# Editing an antibody against a bacterial NlpC/P60 family protein

Target, an NlpC/P60 family protein: MQAVEGAKVDYKDDFSNVRPGDLLFFGEKKISHVAISLGGKDYIHQSGDVHINSFDPNTQNYNEKNHKKLKAVRRFF

Starting antibody Fv, its heavy and light chains each numbered sequentially: VH: EVQLVESGGGLVQPGGSLRLSCAASGFTSGISYTNWVRQAPGKGLEWVANIINDFNFTYYVDSVRGRFTISRDNAKNSLYLQMNSLRAEDTAVYYCAREVQDPDDDDFYYAPYWGQGTLVTVSS VL: DIQMTQSPSTLSASVGDRVTITCRASQSIDDDLAWYQQKPRKAPKLLIYKASSLYSGVPSRFSGSGSGTEFTLTISSLQPDDFATYYCQQDYSESLTFGGGTKVEIK

Modelled complex:
Amino acid sequence: MQAVEGAKVDYKDDFSNVRPGDLLFFGEKKISHVAISLGGKDYIHQSGDVHINSFDPNTQNYNEKNHKKLKAVRRFF
Amino acid sequence: EVQLVESGGGLVQPGGSLRLSCAASGFTSGISYTNWVRQAPGKGLEWVANIINDFNFTYYVDSVRGRFTISRDNAKNSLYLQMNSLRAEDTAVYYCAREVQDPDDDDFYYAPYWGQGTLVTVSS
Amino acid sequence: DIQMTQSPSTLSASVGDRVTITCRASQSIDDDLAWYQQKPRKAPKLLIYKASSLYSGVPSRFSGSGSGTEFTLTISSLQPDDFATYYCQQDYSESLTFGGGTKVEIK
């Protein structure tokens, strides 16, 4: 099966282009963590336990460390 | 514990195609990069391409972009390098090498696991 | 792209010698540098990672130092098994860049 790199998603600051199922790739230098978008600013990932976090700084589940490490959003249809 | 075995090398004419396999055993969980690294006869090591786990999130050196494609078969724990439009300069021993995260610093990778390589010769 | 420059390209030494190999990066790569040993027709073997961390099972006569742009591999007392080619490799970026190699030959 030929691998497809996945479509780049330009998430900008408002994350309006991010759809449920998009993959979020985090890291300082190289990718070190992957999460699944729930659409917009919300995402689910595993860090020990399963967590739902947000990129919205006004929410209780905002994770600043992950937000600063976000490097790429890809869509694999 | 982890072992990597390359296969699929051989003699092929310019413009031809070949598919290399990298079979892995002793698979570990977590984020990892699996790399193809090649070495032309008498020359140094050259990175070719990699993939992050099974995500089809891939990177290629410019000289192979559009000609080489990485894919993975999860059922067989195998990584493939499809090589099309082969050229004489692609002649090399091809290694697969697996990077793992440092357990004390998950932003750091190192590559302790290498296969023994498979020879690709592109010649008329 | 990050360029890695290794020196010397070839080094002649005797058993018992202290051997030093240098690797320079075209930009800072922090401590994201590895050293490998390779013998003819064999796969590279990891010696040092994170510039100075000795990989499991590697003899203590091997050591690495440096950060930023300049790095050194040292063999404190060369042994017969150490005649080989050595490569540095940066892992700062998504692509891995290797130095050109240093062949350590018997004098």
């Amino acid at each position: 099966m030929q691998a497809v790199e996945g479509a780049k998603v330009d998430y900008k600051d408002d994350f309006s282009n991010v759809r449920p199922g998009d993959l979020l790739f985090f890291g300082e230098k190289k990718i070190s963590h992957v999460a699944i978008s729930l659409g917009g600013k919300d995402y689910i990932h595993q860090s020990g336990d399963v967590h739902i976090n947000s990129f919205d700084p006004n929410t209780q589940n905002y994770n600043e460390k992950n937000h600063k490490k976000l490097k790429a959003v890809r869509r694999f249809f | 514990e982890v072992q990597l075995v390359e296969s699929g090398g051989g003699l092929v004419q310019p413009g031809g195609s070949l598919r290399l396999s990298c079979a892995a055993s002793g698979f570990t969980s977590g984020i990892s990069y699996t790399n193809w690294v090649r070495q032309a006869p008498g020359k140094g090591l050259e990175w070719v391409a990699n993939i992050i786990n099974d995500f089809n999130f891939t990177y290629y050196v410019d000289s192979v972009r559009g000609r080489f494609t990485i894919s993975r078969d999860n059922a067989k724990n195998s990584l493939y390098l499809q090589m099309n439009s082969l050229r004489a300069e692609d002649t090399a021993v091809y290694y697969c090498a697996r990077e793992v995260q440092d357990p004390d610093d998950d932003d750091f990778y190192y590559a302790p696991y290498w296969g023994q390589g498979t020879l690709v010769t592109v010649s008329s | 792209d990050i360029q890695m420059t290794q020196s010397p390209s070839t080094l002649s030494a005797s058993v018992g010698d202290r051997v030093t190999i240098t690797c320079r990066a075209s930009q800072s790569i922090d401590d994201d540098l590895a050293w490998y040993q390779q013998k003819p027709r064999k796969a590279p073997k990891l010696l040092i990672y994170k510039a100075s961390s000795l990989y499991s099972g590697v003899p203590s006569r091997f050591s690495g130092s440096g950060s930023g742009t300049e790095f050194t591999l040292t063999i404190s007392s060369l042994q017969p098994d150490d005649f080989a080619t050595y490569y540095c490799q940066q892992d700062y970026s998504e692509s891995l860049t290797f130095g050109g190699g240093t062949k350590v030959e018997i004098k």

All structures here, and all verdicts on whether an edit strengthened, weakened or preserved binding, were computed rather than measured.

## Design 1: heavy Tyr33Lys and light Tyr92Phe

Heavy Tyr33 packed against target Lys30 and hydrogen-bonded to the backbone of target Ile31, while light Tyr92 lay against target Lys29. With both replaced, predicted affinity fell sharply. No reliable binding arrangement emerged. A positive charge beside target Lys30 was a plausible culprit, though the edits were not separated.

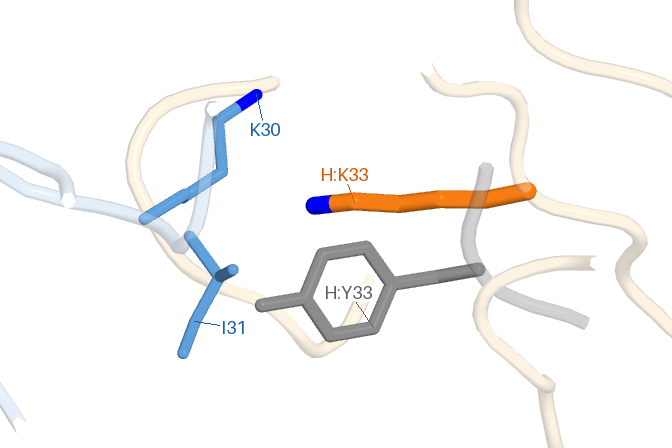
Heavy Tyr33Lys with target Lys30 and Ile31; in close-ups, the old side chain is gray, the new one orange and target residues blue. Here and below, any dashes link polar atoms that lie close in one sampled model; some don't hold up in repeat predictions, and the text doesn't count them.

## Design 2: heavy Ile31Pro and Phe55Ile

Heavy Ile31 rested on target Ser32, His33 and Val34, and heavy Phe55 on target Leu23, Phe25 and Val34. Predicted affinity fell. The antibody could not be placed confidently. Proline may have distorted its loop, or isoleucine may have covered the hydrophobic patch less well than a ring.

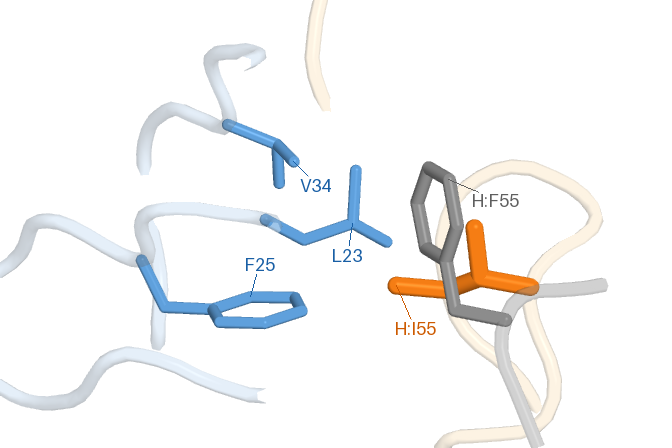
Heavy Phe55Ile with target Leu23, Phe25 and Val34.

## Design 3: light Ser93Tyr and Glu94Pro

Light Ser93 only grazed target Lys30, whereas light Glu94 packed against it. These edits left predicted affinity about level. The tyrosine brushed target Lys29 and the proline found no lasting partner, suggesting that the glutamate's contact was dispensable.

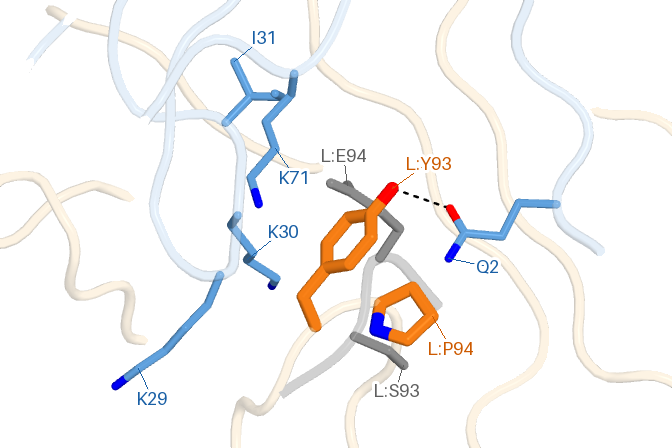
Light Glu94Pro and Ser93Tyr with target residues including Lys29 and Lys30.

## Design 4: heavy Thr58Asn and light Ser93Glu

Both original residues were peripheral, heavy Thr58 skimming target Glu5 and light Ser93 skimming target Lys30. Predicted affinity hardly moved. The asparagine made no consistent contact, and the glutamate, despite its complementary charge, formed no salt bridge with Lys30.

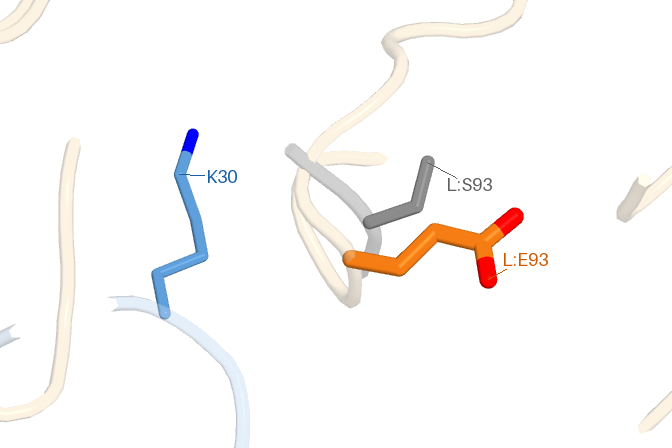
Light Ser93Glu with target Lys30.

## Design 5: light Ser93Gly

This edit removed the small side chain at the fringe of target Lys30. The design matched the baseline in predicted affinity. Glycine remained marginally in touch, and although light Glu94 stopped packing on Lys30, neither side chain seemed essential.

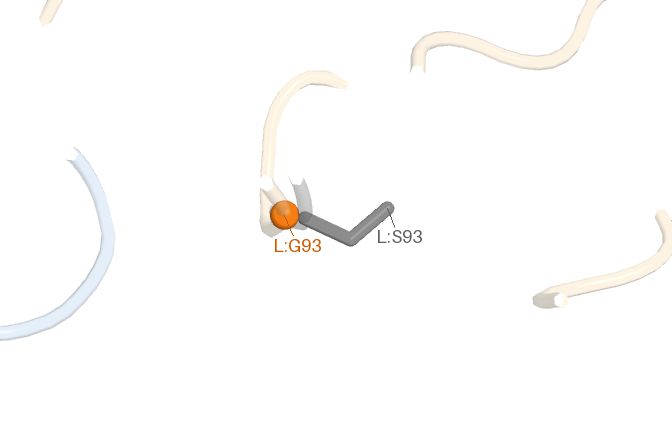
Light Ser93Gly, with no target residue near enough to draw.

## Design 6: light Asp32Glu

Light Asp32 formed a salt bridge with target Lys29, and the edit lengthened it while keeping its charge. There was no appreciable change in predicted affinity. The bridge disappeared, but light Asp30, which also paired with Lys29 in the baseline, may have sufficed.

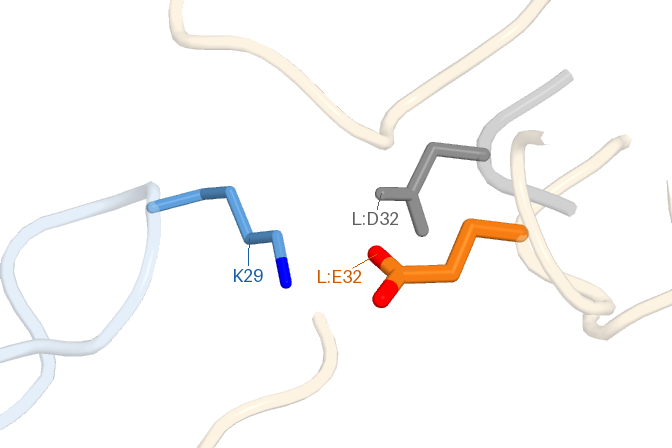
Light Asp32Glu with target Lys29.

## Design 7: heavy Asn56Trp and Tyr109Met

Heavy Asn56 lay against target Ala3; heavy Tyr109 packed on target Lys30 and hydrogen-bonded to the target Ile31 backbone. Predicted affinity held steady. Tryptophan reached target Phe76, while methionine merely brushed Lys30. A gain may have offset a loss, or both edits may have mattered little.

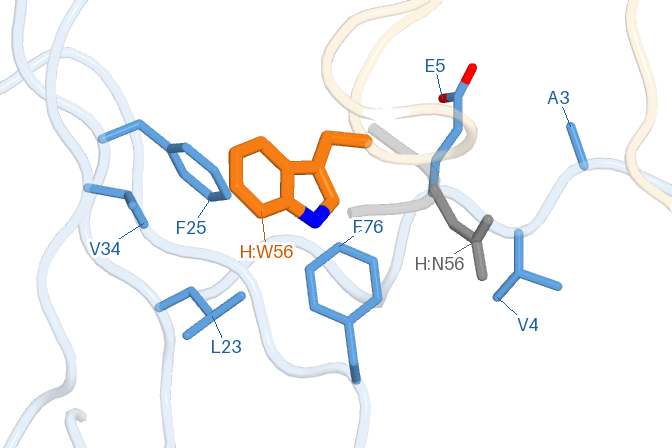
Heavy Asn56Trp with target residues including Ala3 and Phe76.

## Design 8: light Asp30Gly and Leu96Tyr

Light Asp30 was salt-bridged to target Lys29, and light Leu96 scarcely reached target Lys30. The pair of edits roughly preserved predicted affinity. Glycine gave up the bridge, while tyrosine packed against and hydrogen-bonded to Lys30, which light Glu94 no longer packed on. The design apparently traded contacts of similar worth.

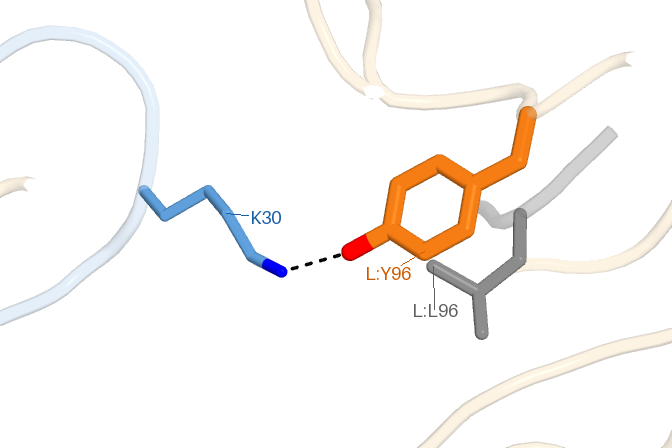
Light Leu96Tyr with target Lys30.

## Design 9: heavy Asn56Ala and Asp107His

Heavy Asn56 touched target Ala3. Heavy Asp107 hydrogen-bonded to target Ser32 and salt-bridged to target Lys69, but also pressed against the like-charged target Glu28. Again, predicted affinity was essentially unchanged. Alanine made a backbone hydrogen bond with target Arg74, and histidine only grazed target Glu28, Lys29 and Ser32. Relief of repulsion may have balanced the lost bonds.

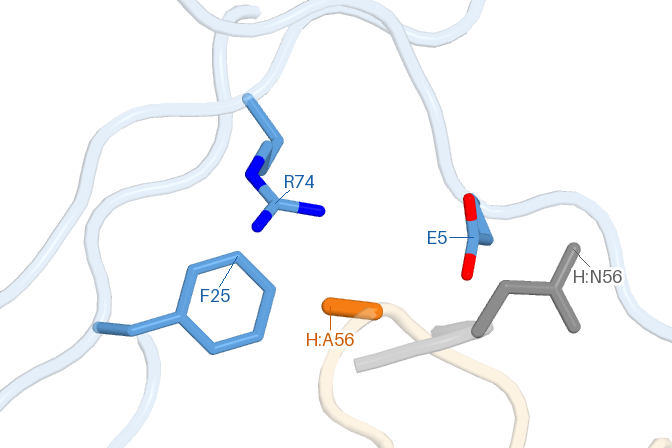
Heavy Asn56Ala with target Glu5, Phe25 and Arg74, the old binder overlaid on the new pose.

## Design 10: heavy Tyr33Lys and Asn56Asp

These edits put charges in place of heavy Tyr33, which engaged target Lys30 and Ile31, and heavy Asn56, which touched target Ala3. A large fall in predicted affinity followed. No dependable pose was found. Designs 1 and 10 shared Tyr33Lys, making it the likelier cause, although it was never tested alone.

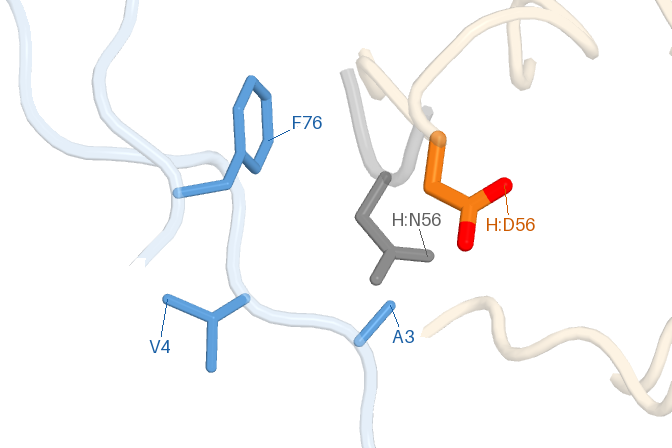
Heavy Asn56Asp with target Ala3, Val4 and Phe76, the variant overlaid on the earlier pose.

## Design 11: heavy Ile52Met and Asn56Gly

Heavy Ile52 packed against target Ile31, and heavy Asn56 against target Ala3. Predicted affinity rose, and this design became the baseline. Methionine contacted target Phe25 as well as Ile31, glycine grazed target Glu5, and heavy Phe55 gained target Phe76. Broader hydrophobic packing probably helped, whether through methionine's reach, glycine's flexibility or both.

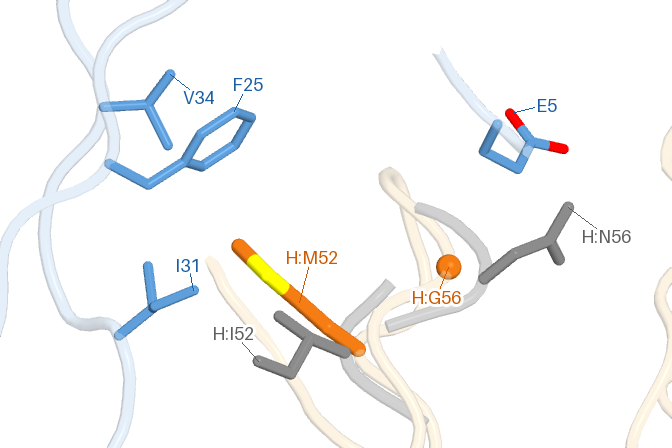
Heavy Asn56Gly and Ile52Met with target Glu5, Phe25, Ile31 and Val34, the old binder overlaid on the new pose.

## Design 12: heavy Tyr109Lys and light Ser93Gly

Heavy Tyr109 engaged target Lys30 and the target Ile31 backbone, while light Ser93 had been marginal near Lys30. Against the new baseline, predicted affinity fell. Neither replacement kept a stable contact, and the antibody shifted: heavy Met52 lost target Phe25, and heavy Gln101 lost its hydrogen bond to the target Ser32 backbone. Since Ser93Gly alone had been neutral earlier, repulsion between the new lysine and Lys30 was the likelier explanation.

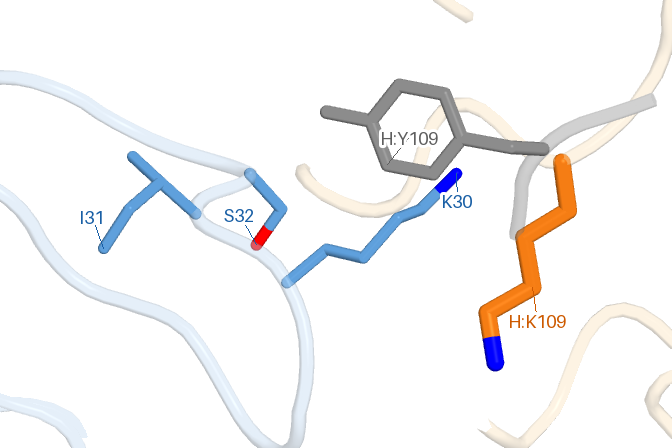
Heavy Tyr109Lys with target Lys30, Ile31 and Ser32.

## Design 13: heavy Ile31Leu and Phe55Glu

Heavy Ile31 lay along target Ser32, His33 and Val34; heavy Phe55 now covered target Leu23, Phe25, Val34 and Phe76. The result was a fall in predicted affinity. Leucine kept its predecessor's contacts and added target Ile31, but glutamate lost Leu23 and Val34. A charge on this hydrophobic patch was probably the costlier edit.

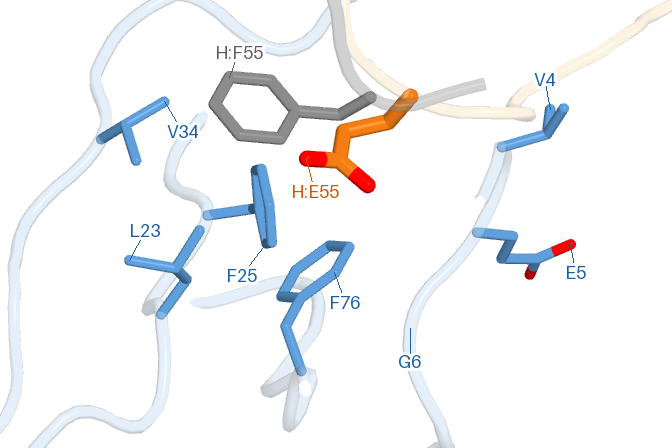
Heavy Phe55Glu with target residues including Leu23, Phe25, Val34 and Phe76.

## Design 14: heavy Tyr109Phe

Heavy Tyr109 packed on target Lys30 and hydrogen-bonded to the target Ile31 backbone; this edit removed only its hydroxyl. Predicted affinity rose, so the edit joined the baseline. Phenylalanine lacked the hydrogen bond but packed against both Lys30 and target Ser32. Given the methionine and lysine designs, a well-seated, uncharged ring seemed more valuable here than that bond.

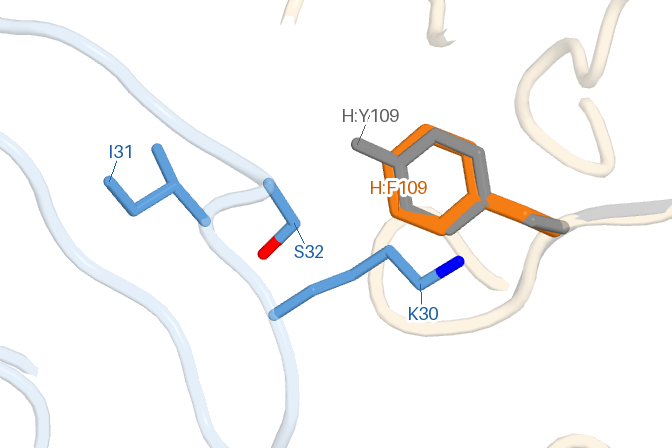
Heavy Tyr109Phe with target Lys30, Ile31 and Ser32.

## Design 15: heavy Asp106Pro

Heavy Asp106 made only glancing contact with target Ser32. Predicted affinity stayed near the baseline, and the edit was not kept. Proline sat just as loosely, suggesting that this position contributed little.

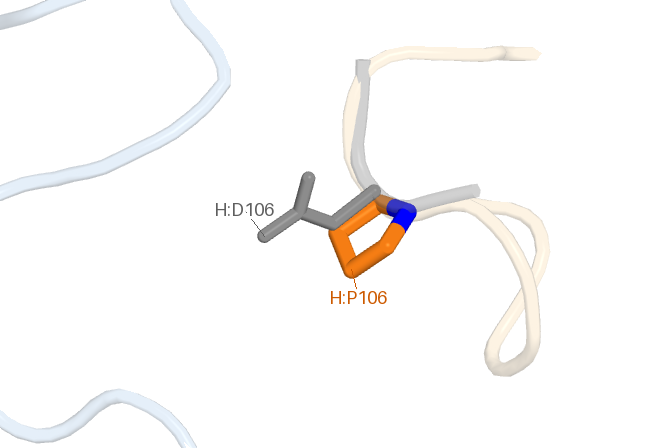
Heavy Asp106Pro, with no target residue near enough to draw.

## Design 16: heavy Met52Leu and Thr58Pro

Heavy Met52 packed on target Phe25 and Ile31, while heavy Thr58 had no regular partner. With these edits, predicted affinity rose, and both were kept. Leucine retained methionine's contacts and proline packed against target Glu5, though heavy Ile31 lost target His33. The added contact or a stiffer loop may have helped, but neither edit could be credited alone.

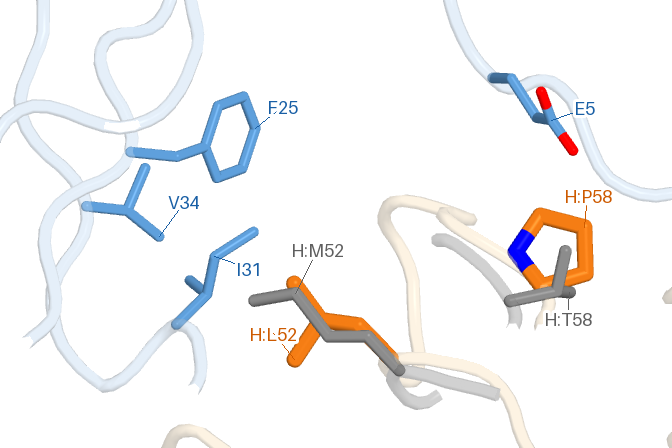
Heavy Met52Leu and Thr58Pro with target Glu5, Phe25, Ile31 and Val34.

## The resulting antibody

Design 16 was the best overall, differing from the start by heavy Ile52Leu, Asn56Gly, Thr58Pro and Tyr109Phe. Its predicted affinity was far higher than the starting design's, although confidence in the modelled interface was only moderate.

Final sequence: VH: EVQLVESGGGLVQPGGSLRLSCAASGFTSGISYTNWVRQAPGKGLEWVANILNDFGFPYYVDSVRGRFTISRDNAKNSLYLQMNSLRAEDTAVYYCAREVQDPDDDDFFYAPYWGQGTLVTVSS VL: DIQMTQSPSTLSASVGDRVTITCRASQSIDDDLAWYQQKPRKAPKLLIYKASSLYSGVPSRFSGSGSGTEFTLTISSLQPDDFATYYCQQDYSESLTFGGGTKVEIK

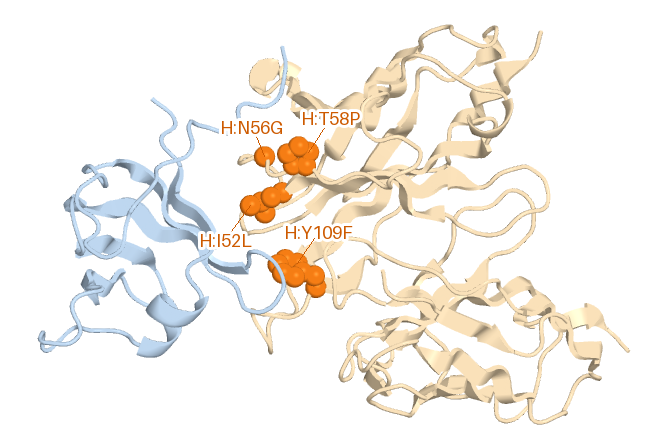
The final complex, with the target pale blue, the binder pale orange and side chains differing from the start as orange spheres.

## What this target wants from a binder

The predictions favored hydrophobic coverage of target Leu23, Phe25, Ile31, Val34 and Phe76, supplied by heavy Leu52, Phe55 and the unedited Phe57, with heavy Ile31 alongside. Glycine at heavy 56 and proline at heavy 58 accompanied gains, though neither was tested alone.

Around target Lys30, they favored aromatic rings: tyrosine at heavy 33 and phenylalanine at heavy 109. Heavy Glu99 and light Asp91 supplied salt bridges to that lysine, and heavy Gln101 bonded to the target Ser32 backbone, but their importance went untested. Light 93 and 94 and heavy 106 tolerated change, and either bridge to target Lys29 could be lost in a design of similar predicted affinity.

The predictions argued against designs with lysine at heavy 33 or 109, or with the ring at heavy 55 replaced by isoleucine or glutamate.